# A nanobody against a staphylococcal DUF1433 protein

The starting design was a 124-residue nanobody (VHH) modelled against a DUF1433 domain-containing protein from *Staphylococcus epidermidis*, possibly a single domain of it. Every structure and effect on binding described here came from computation rather than experiment. Residues are numbered sequentially along each chain, not by an antibody scheme.

Target: MKRKSQKQNIMMNKKKITLFLKYNMKDFRGIKFTEHKRNQMGNFVFKGYVNDDKNKNFTATAYHDDDYQFEGTIGWSEGLSELEKVDLKSVSEIKKEEKNKKDEN

Starting nanobody: QVQLQESGGGLVQAGGSLRLSCAASGRTSSIKLMGWFRQAPGKEREFVAAVSLSRGKTYYADSVKGRFTISRDNAKNTVFLQMNSLKPEDTAVYYCAGSGLPGILKYGDLYDYWGKGTQVTVSS

Computed backbone of the complex, before any changes:
Amino acid sequence: MKRKSQKQNIMMNKKKITLFLKYNMKDFRGIKFTEHKRNQMGNFVFKGYVNDDKNKNFTATAYHDDDYQFEGTIGWSEGLSELEKVDLKSVSEIKKEEKNKKDEN
Amino acid sequence: QVQLQESGGGLVQAGGSLRLSCAASGRTSSIKLMGWFRQAPGKEREFVAAVSLSRGKTYYADSVKGRFTISRDNAKNTVFLQMNSLKPEDTAVYYCAGSGLPGILKYGDLYDYWGKGTQVTVSS
Repeated sequence: MKRKSQKQNIMMNKKKITLFLKYNMKDFRGIKFTEHKRNQMGNFVFKGYVNDDKNKNFTATAYHDDDYQFEGTIGWSEGLSELEKVDLKSVSEIKKEEKNKKDEN
Repeated sequence: QVQLQESGGGLVQAGGSLRLSCAASGRTSSIKLMGWFRQAPGKEREFVAAVSLSRGKTYYADSVKGRFTISRDNAKNTVFLQMNSLKPEDTAVYYCAGSGLPGILKYGDLYDYWGKGTQVTVSS
């Protein structure tokens, strides 16, 4: 795999994780990624935290089987769980809603 | 050391109901999310439902929404799966699973603890 292609994939995955957390967590003020590496199955695992608070951390796994949409592959700490909104939306649903909103304006 | 034990499986007519239970024992404080997967013959294991033990937040596969309800007991060591309006395609071995992280975890390899499974058979 070419180095440039892998860097682009990492950036896209970070954008999807950010989008998910931004729309599904109350009081989202920012995100910091602390590491990414492959697990034993070869999937990239991304770790980080939100709101400049390391107790509000997450672990997201990029699965080929769901085309890297993170539709069921994000876990988070109890500290971050306290910020969950009542009805969580998938990355796919969020992207559809953003497109519909732009079309209406 | 965490042990998960399922119960409540069996044979039921289409349109009927069953209630599965999964009891956790051992170091249960390490479990933050408990849920159910199922595997039909010749198919891959698939996510059914999960509940956060601390917050009670629930997650469902689309195929079971409106028919299945996951819940937890007050001691947060047992989860239940109420299965209503059962269909022949719900026939599978149902596995209880536990994770040390809450979140949206719909893939089995993201779960740390597993029960041995209980058979659910829905006849037409």

The nanobody's CDR3 lay along a target strand and the loop preceding it, with Pro102, Ile104 and Lys106 making backbone hydrogen bonds in the stretch from target Gly72 to Trp76. Further along CDR3, Tyr107 and Asp109 rested on target Tyr63. Lys32 of CDR1 and Ser54 and Arg55 of CDR2 met a target helix at Glu78 and Ser81, while CDR2 residues Lys57 and Tyr59 reached the loop beyond it.

Each candidate was made from, and compared with, the best design so far, called the parent.

## The strand and the adjoining helix

The first candidate carried Leu101Pro in CDR3, where the leucine only grazed target Trp76. The predicted effect on binding was a reduction, and the parent was kept. No reliable pose emerged, so contacts could not explain the result. Proline restricts the backbone and removes an amide hydrogen, which may have disturbed the neighbouring strand pairing.

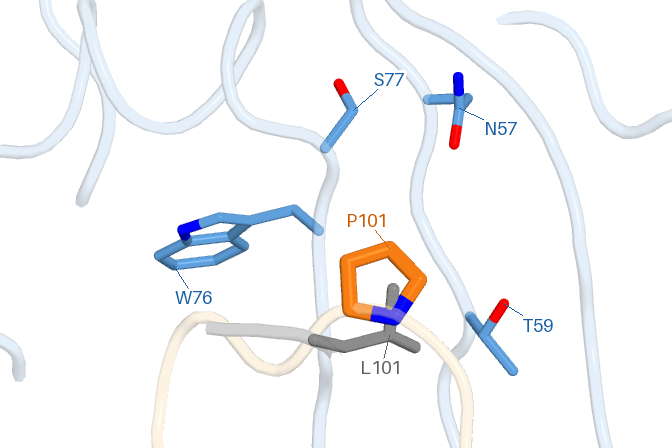
Leu101Pro near target Asn57, Thr59, Trp76 and Ser77, with the old side chain in gray, the new one in orange and target residues in blue. Dashes in these pictures mark polar contacts in a single prediction; the discussion ignores those that don't recur across predictions.

Arg55Lys changed a CDR2 arginine that lay against target Ser81 and hydrogen-bonded to its backbone. The substitution reduced predicted affinity and was dropped. This candidate also could not be placed with confidence. Lysine keeps the charge, so the arginine's flat guanidinium group may have been what mattered.

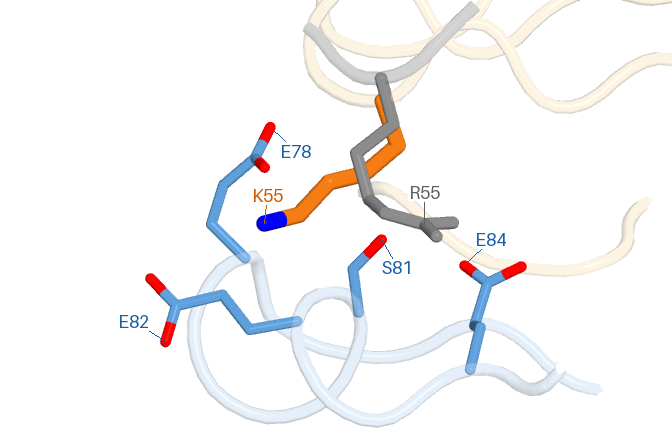
Arg55Lys, laid onto the parent's pose, beside target Glu78, Ser81, Glu82 and Glu84.

Pro102Asn replaced the CDR3 proline that packed against target Trp76 and shared a backbone hydrogen bond with it. It appeared to boost modelled binding greatly, and this candidate became the parent. The asparagine kept the backbone bond, added a hydrogen bond to target Glu78 and contacted Ser81. A small polar side chain probably suited this junction of strand and helix, where polar partners were within reach.

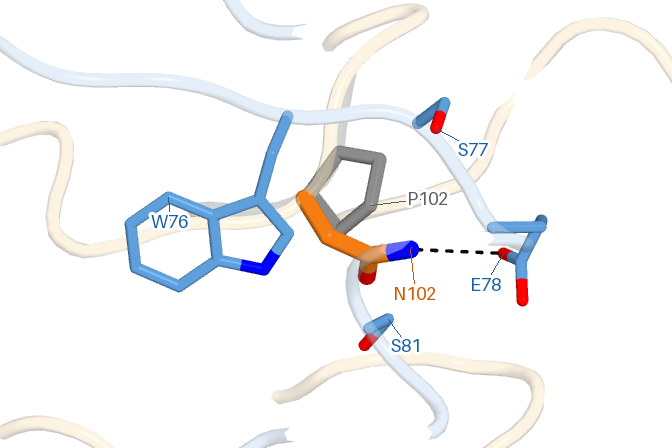
Pro102Asn with target Trp76, Ser77, Glu78 and Ser81.

Ser54Thr added a methyl group to the CDR2 serine that hydrogen-bonded to target Glu78. Judged against the parent, the computed effect was a reduction in binding, so serine stayed. Threonine preserved the bond and also packed against Glu78. The contacts therefore gave no explanation, although a branched side chain may have fitted the loop less well.

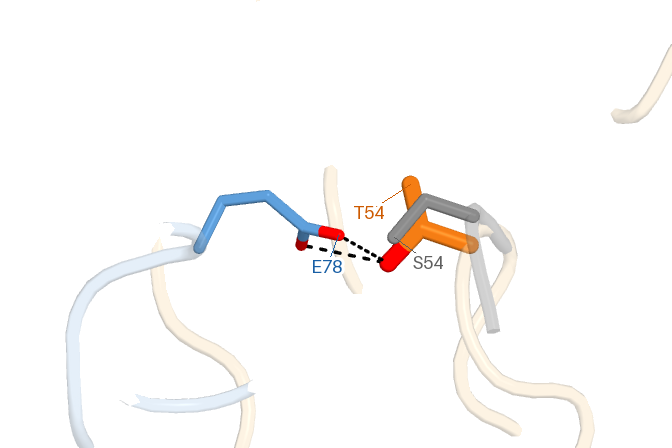
Ser54Thr beside target Glu78.

Arg55Asn + Asn102Phe altered two residues that touched target Ser81, of which Asn102 also bonded to target Trp76 and Glu78. The pair sharply reduced predicted affinity and was discarded. Asn55 barely reached target Glu84. Phe102 kept the backbone bond and packed against target Trp76, Glu78 and Ser81, but neither it nor binder Ser54 hydrogen-bonded to Glu78. Extra packing seemed a poor exchange for those bonds, though the cost could not be assigned to either substitution alone.

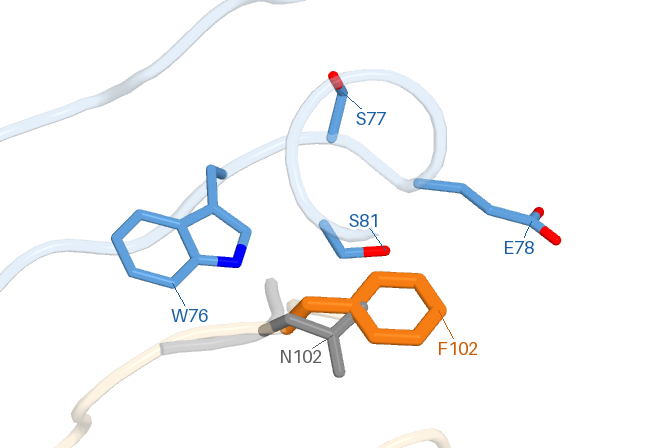
Asn102Phe, one substitution of the pair, with target Trp76, Ser77, Glu78 and Ser81.

## The loop beyond the helix

Lys57Arg changed the CDR2 lysine that hydrogen-bonded to the backbone of target Val86 and lay against Leu88. It appeared to strengthen binding in the model and was carried forward. Arginine kept both interactions, formed a salt bridge with target Glu84 and bonded to the backbone of Lys85. Elsewhere, binder Asn102 gained a hydrogen bond to target Ser81, while binder Ile104 left target Leu88. Guanidinium can donate hydrogen bonds in several directions, which probably let it serve the carboxylate and the backbone at once.

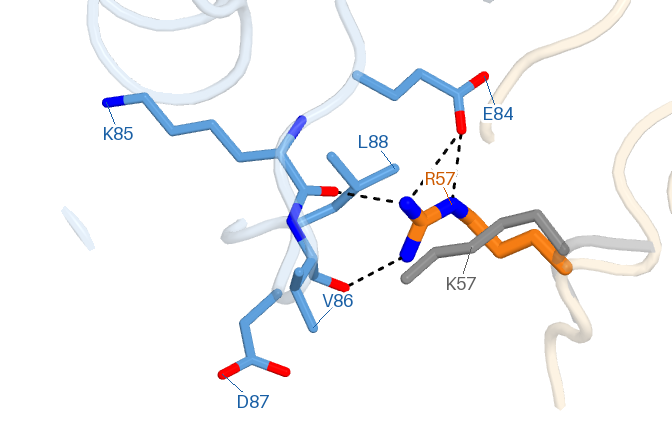
Lys57Arg with the target stretch from Glu84 to Leu88.

Gly103Glu introduced a side chain in CDR3 where glycine had only brushed target Ile74, Gly75 and Trp76. The predicted effect was a large reduction in binding, and glycine was retained. The glutamate packed against target Trp76 and Leu88 but sat near the like-charged Glu84. Binder Ser54 and Asn102 both lost their hydrogen bonds to target Glu78. Crowding and charge repulsion may each have contributed.

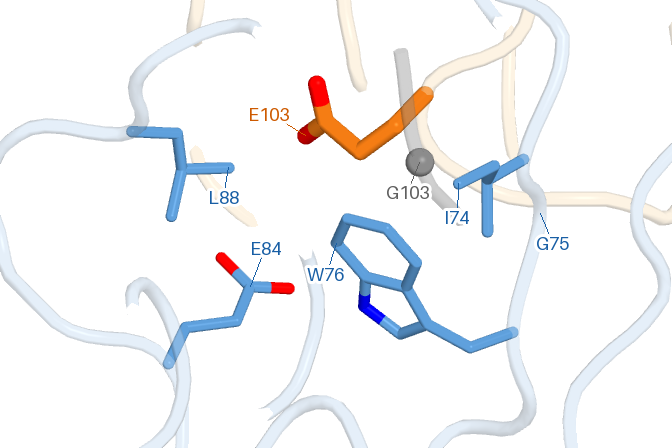
Gly103Glu among target Ile74, Gly75, Trp76, Glu84 and Leu88.

## The flanks of the paired strand

Tyr107Phe removed the hydroxyl from a CDR3 ring that rested on target Tyr63 and Thr73. The substitution greatly reduced computed affinity and was not kept. Phenylalanine touched the same residues, so the local contacts did not account for the loss. Binder Ile104 shifted from target Phe20 and Gly72 toward Leu88, and binder Asn102 lost its bond to target Ser81, suggesting that the hydroxyl had helped to position the loop.

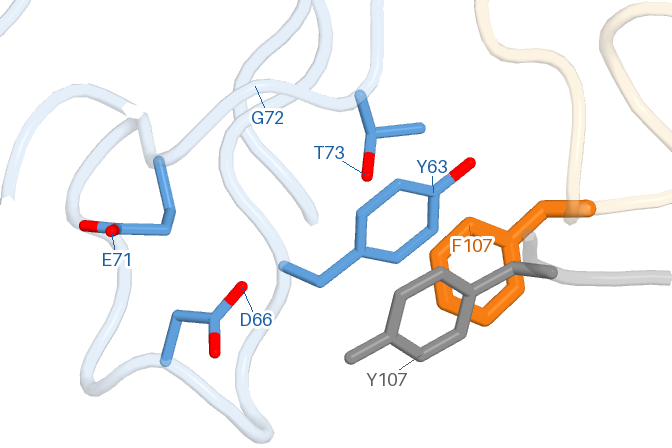
Tyr107Phe with target Tyr63, Asp66, Glu71, Gly72 and Thr73.

Arg55Tyr, on the helix side, replaced the CDR2 arginine lying against target Ser81. It appeared to compromise predicted binding severely, and the parent stood. Tyrosine packed against target Glu78 and Ser81 and bonded to the Glu78 backbone, but binder Asn102 lost its own bond to that glutamate. Arginine probably suited this acidic surface through both charge and shape, since lysine had not replaced it successfully either.

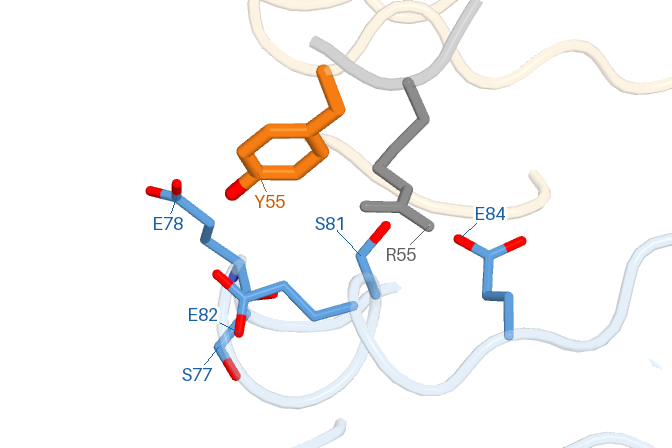
Arg55Tyr with target Ser77, Glu78, Ser81, Glu82 and Glu84.

Leu105Ser shortened a CDR3 leucine that covered target Ile74 and Gly75. Its modelled effect was a large reduction in binding, so leucine remained. Serine made only glancing contact with target Gly72 and Thr73, and binder Leu110 came away from target Tyr63 and Thr73. A new salt bridge from binder Lys106 to target Asp66 did not make up the difference. The strand probably needed hydrophobic cover here.

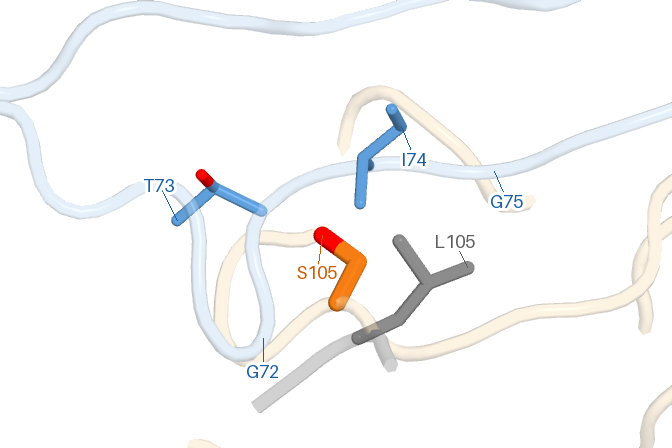
Leu105Ser along target Gly72 to Gly75.

## The face of the sheet

Leu101Ala trimmed the CDR3 leucine, which in this parent packed against target Gly75 and Trp76. The substitution was about neutral for predicted affinity, and the parent was unchanged. Alanine hardly touched Trp76, implying that the leucine's packing had been worth little. The earlier loss with proline was thus more likely a matter of backbone geometry than of size.

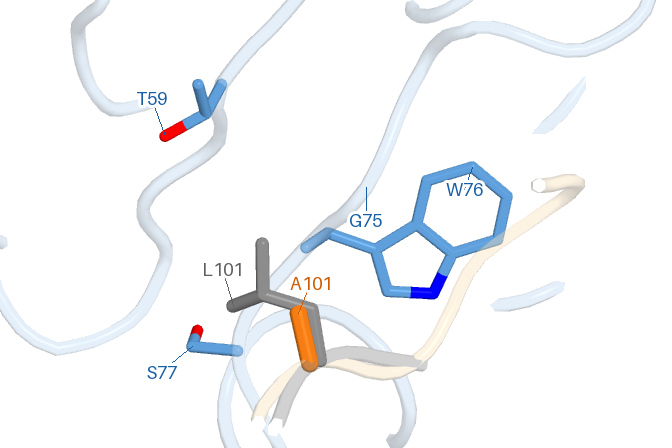
Leu101Ala near target Thr59, Gly75, Trp76 and Ser77.

Leu101Trp enlarged the same leucine over target Gly75 and Trp76. It appeared to boost computed binding, and this candidate became the parent. Tryptophan kept those contacts and extended to target Ser77 and to Asn57, Phe58 and Thr59 on another strand. Glycine has no side chain, so Gly75 probably left room for a broad, flat ring to cover surface that leucine could not reach.

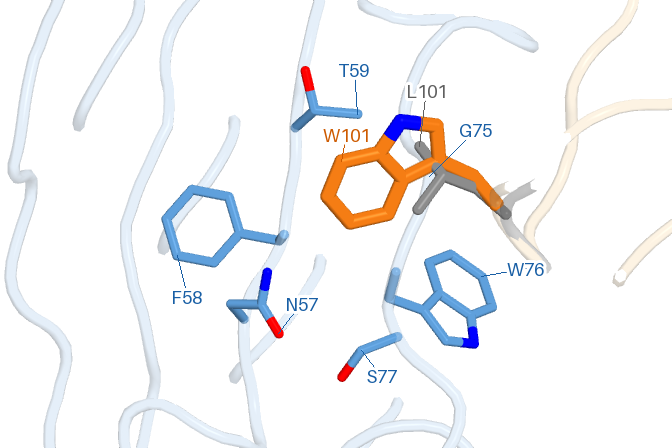
Leu101Trp with target Asn57, Phe58, Thr59, Gly75, Trp76 and Ser77.

## Around the target's glutamates

Arg57Asn replaced the CDR2 arginine that paired with target Glu84, bonded to the Lys85 and Val86 backbone and lay against Leu88. The predicted effect was a large reduction in binding, and arginine was kept. Asparagine managed only a hydrogen bond to Glu84. Together with the lysine comparison, this suggested a need for length and positive charge, best supplied by guanidinium.

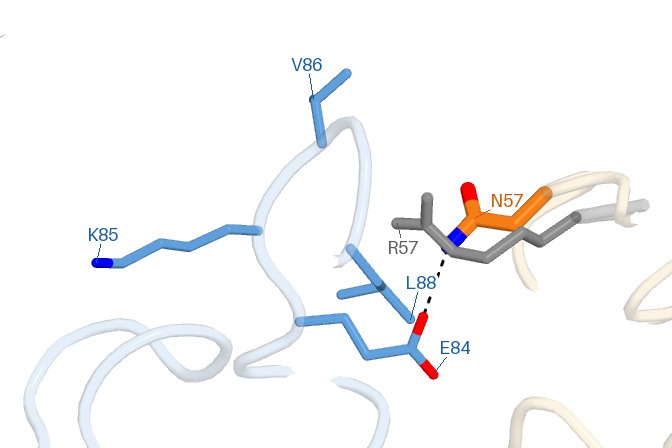
Arg57Asn with target Glu84, Lys85, Val86 and Leu88.

Ser54Tyr put a large ring in place of the CDR2 serine bonded to target Glu78. The substitution reduced modelled affinity and was set aside. Tyrosine packed against target Ser81 and Glu82 but did not bond to Glu78. Binder Lys32 gained a salt bridge to that glutamate, whereas binder Asn102 lost its bond to it, and binder Ile104 lost its backbone bond to target Ile74. As threonine had also scored below serine, the position seemed to tolerate little added bulk.

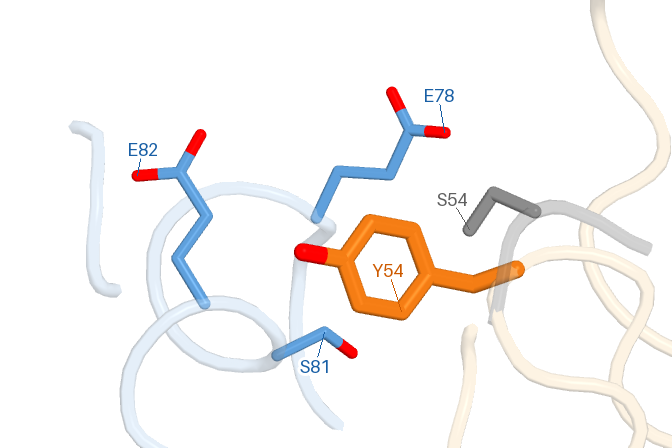
Ser54Tyr with target Glu78, Ser81 and Glu82.

Tyr59Phe + Asn102Asp combined changes in CDR2 and CDR3. Tyr59 by now only skimmed target Trp76 and Leu88, while Asn102 paired with the Trp76 backbone and hydrogen-bonded to target Glu78 and Ser81. The pair appeared to improve predicted binding, and both substitutions were carried forward. Phe59 had no consistent contact with the target. Asp102 kept the Trp76 and Ser81 bonds, despite lying near the negative charge of target Glu84. Target Glu78 lost its hydrogen bonds to binder positions 54 and 102 but formed a salt bridge with binder Lys32, and binder Arg55 bonded to the target Ser81 backbone. This rearrangement may explain the gain, but neither substitution was tested alone.

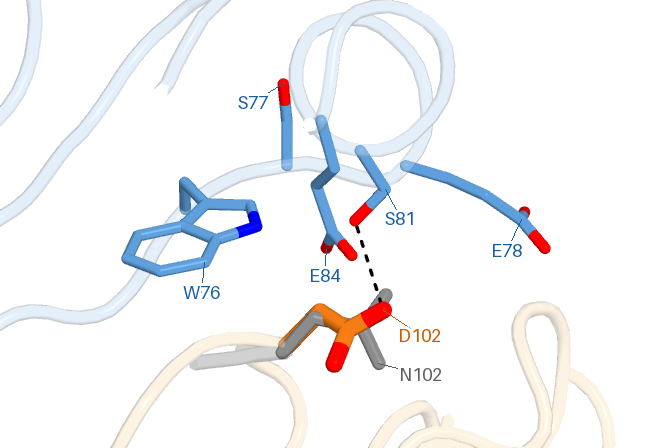
Asn102Asp, one substitution of the pair, with target Trp76, Ser77, Glu78, Ser81 and Glu84.

## The target's Tyr63 region

Asp109Gly removed a CDR3 side chain that packed against target Tyr63 and hydrogen-bonded to it. The computed effect on binding was roughly neutral, so the parent was retained. Glycine scarcely touched Tyr63, and binder Leu110 also lost contact with it. Binder Tyr107, however, gained packing against target Asp65 and a hydrogen bond to Asp66, which may have offset the loss.

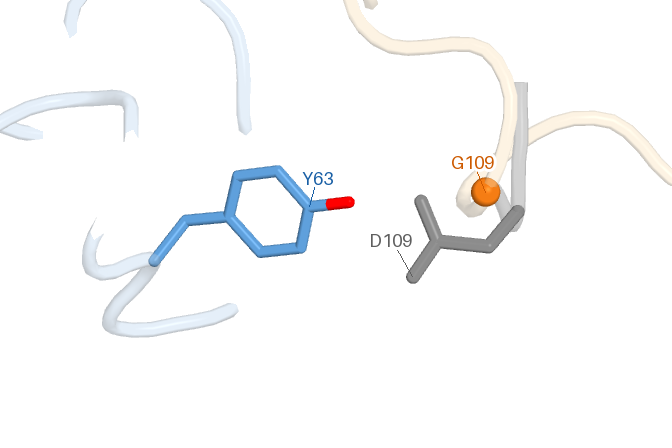
Asp109Gly beside target Tyr63.

## What the target wants from a binder

The best design differed from the start by Lys57Arg + Tyr59Phe + Leu101Trp + Pro102Asp. Its interface was modelled with confidence, and its predicted binding was far better than that of the starting nanobody.

Best design: QVQLQESGGGLVQAGGSLRLSCAASGRTSSIKLMGWFRQAPGKEREFVAAVSLSRGRTFYADSVKGRFTISRDNAKNTVFLQMNSLKPEDTAVYYCAGSGWDGILKYGDLYDYWGKGTQVTVSS

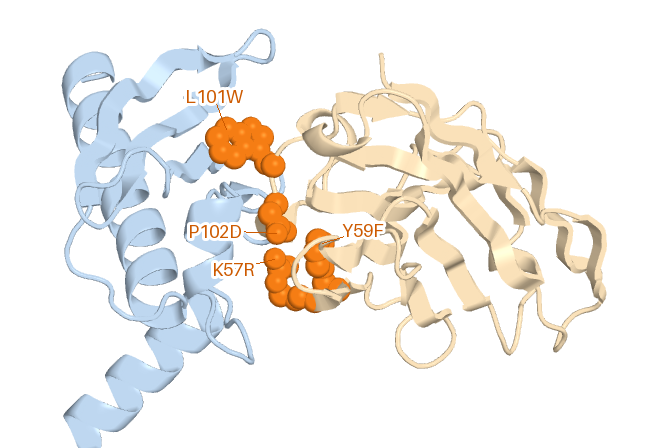
The final complex, with the target in pale blue, the binder in pale orange and the side chains that differ from the start as orange spheres.

The predictions favored a CDR3 whose backbone paired with target Gly72 to Trp76 through binder positions 102, 104 and 106. Around that pairing, they favored tryptophan at binder position 101 to span the sheet, glycine at 103, hydrophobic leucine at 105 and tyrosine, hydroxyl included, at 107. Position 102 did best with a small polar side chain able to reach target Ser81: asparagine, or aspartate when accompanied by Phe59. Binder Asp109 appeared dispensable.

The acidic helix and its following loop were best matched by positive charge. In the best model, binder Lys32 paired with target Glu78, and binder Arg55 and Arg57 both paired with target Glu84. Arginine was preferred to lysine at both CDR2 positions, and serine to larger residues at 54.

The predictions disfavored proline at binder position 101, glutamate at 103, serine at 105, phenylalanine at 107, and the loss of either CDR2 arginine. Added bulk helped on the face of the sheet, but beside the helix, new aromatic packing came with lost hydrogen bonds to target Glu78 and weaker predicted binding.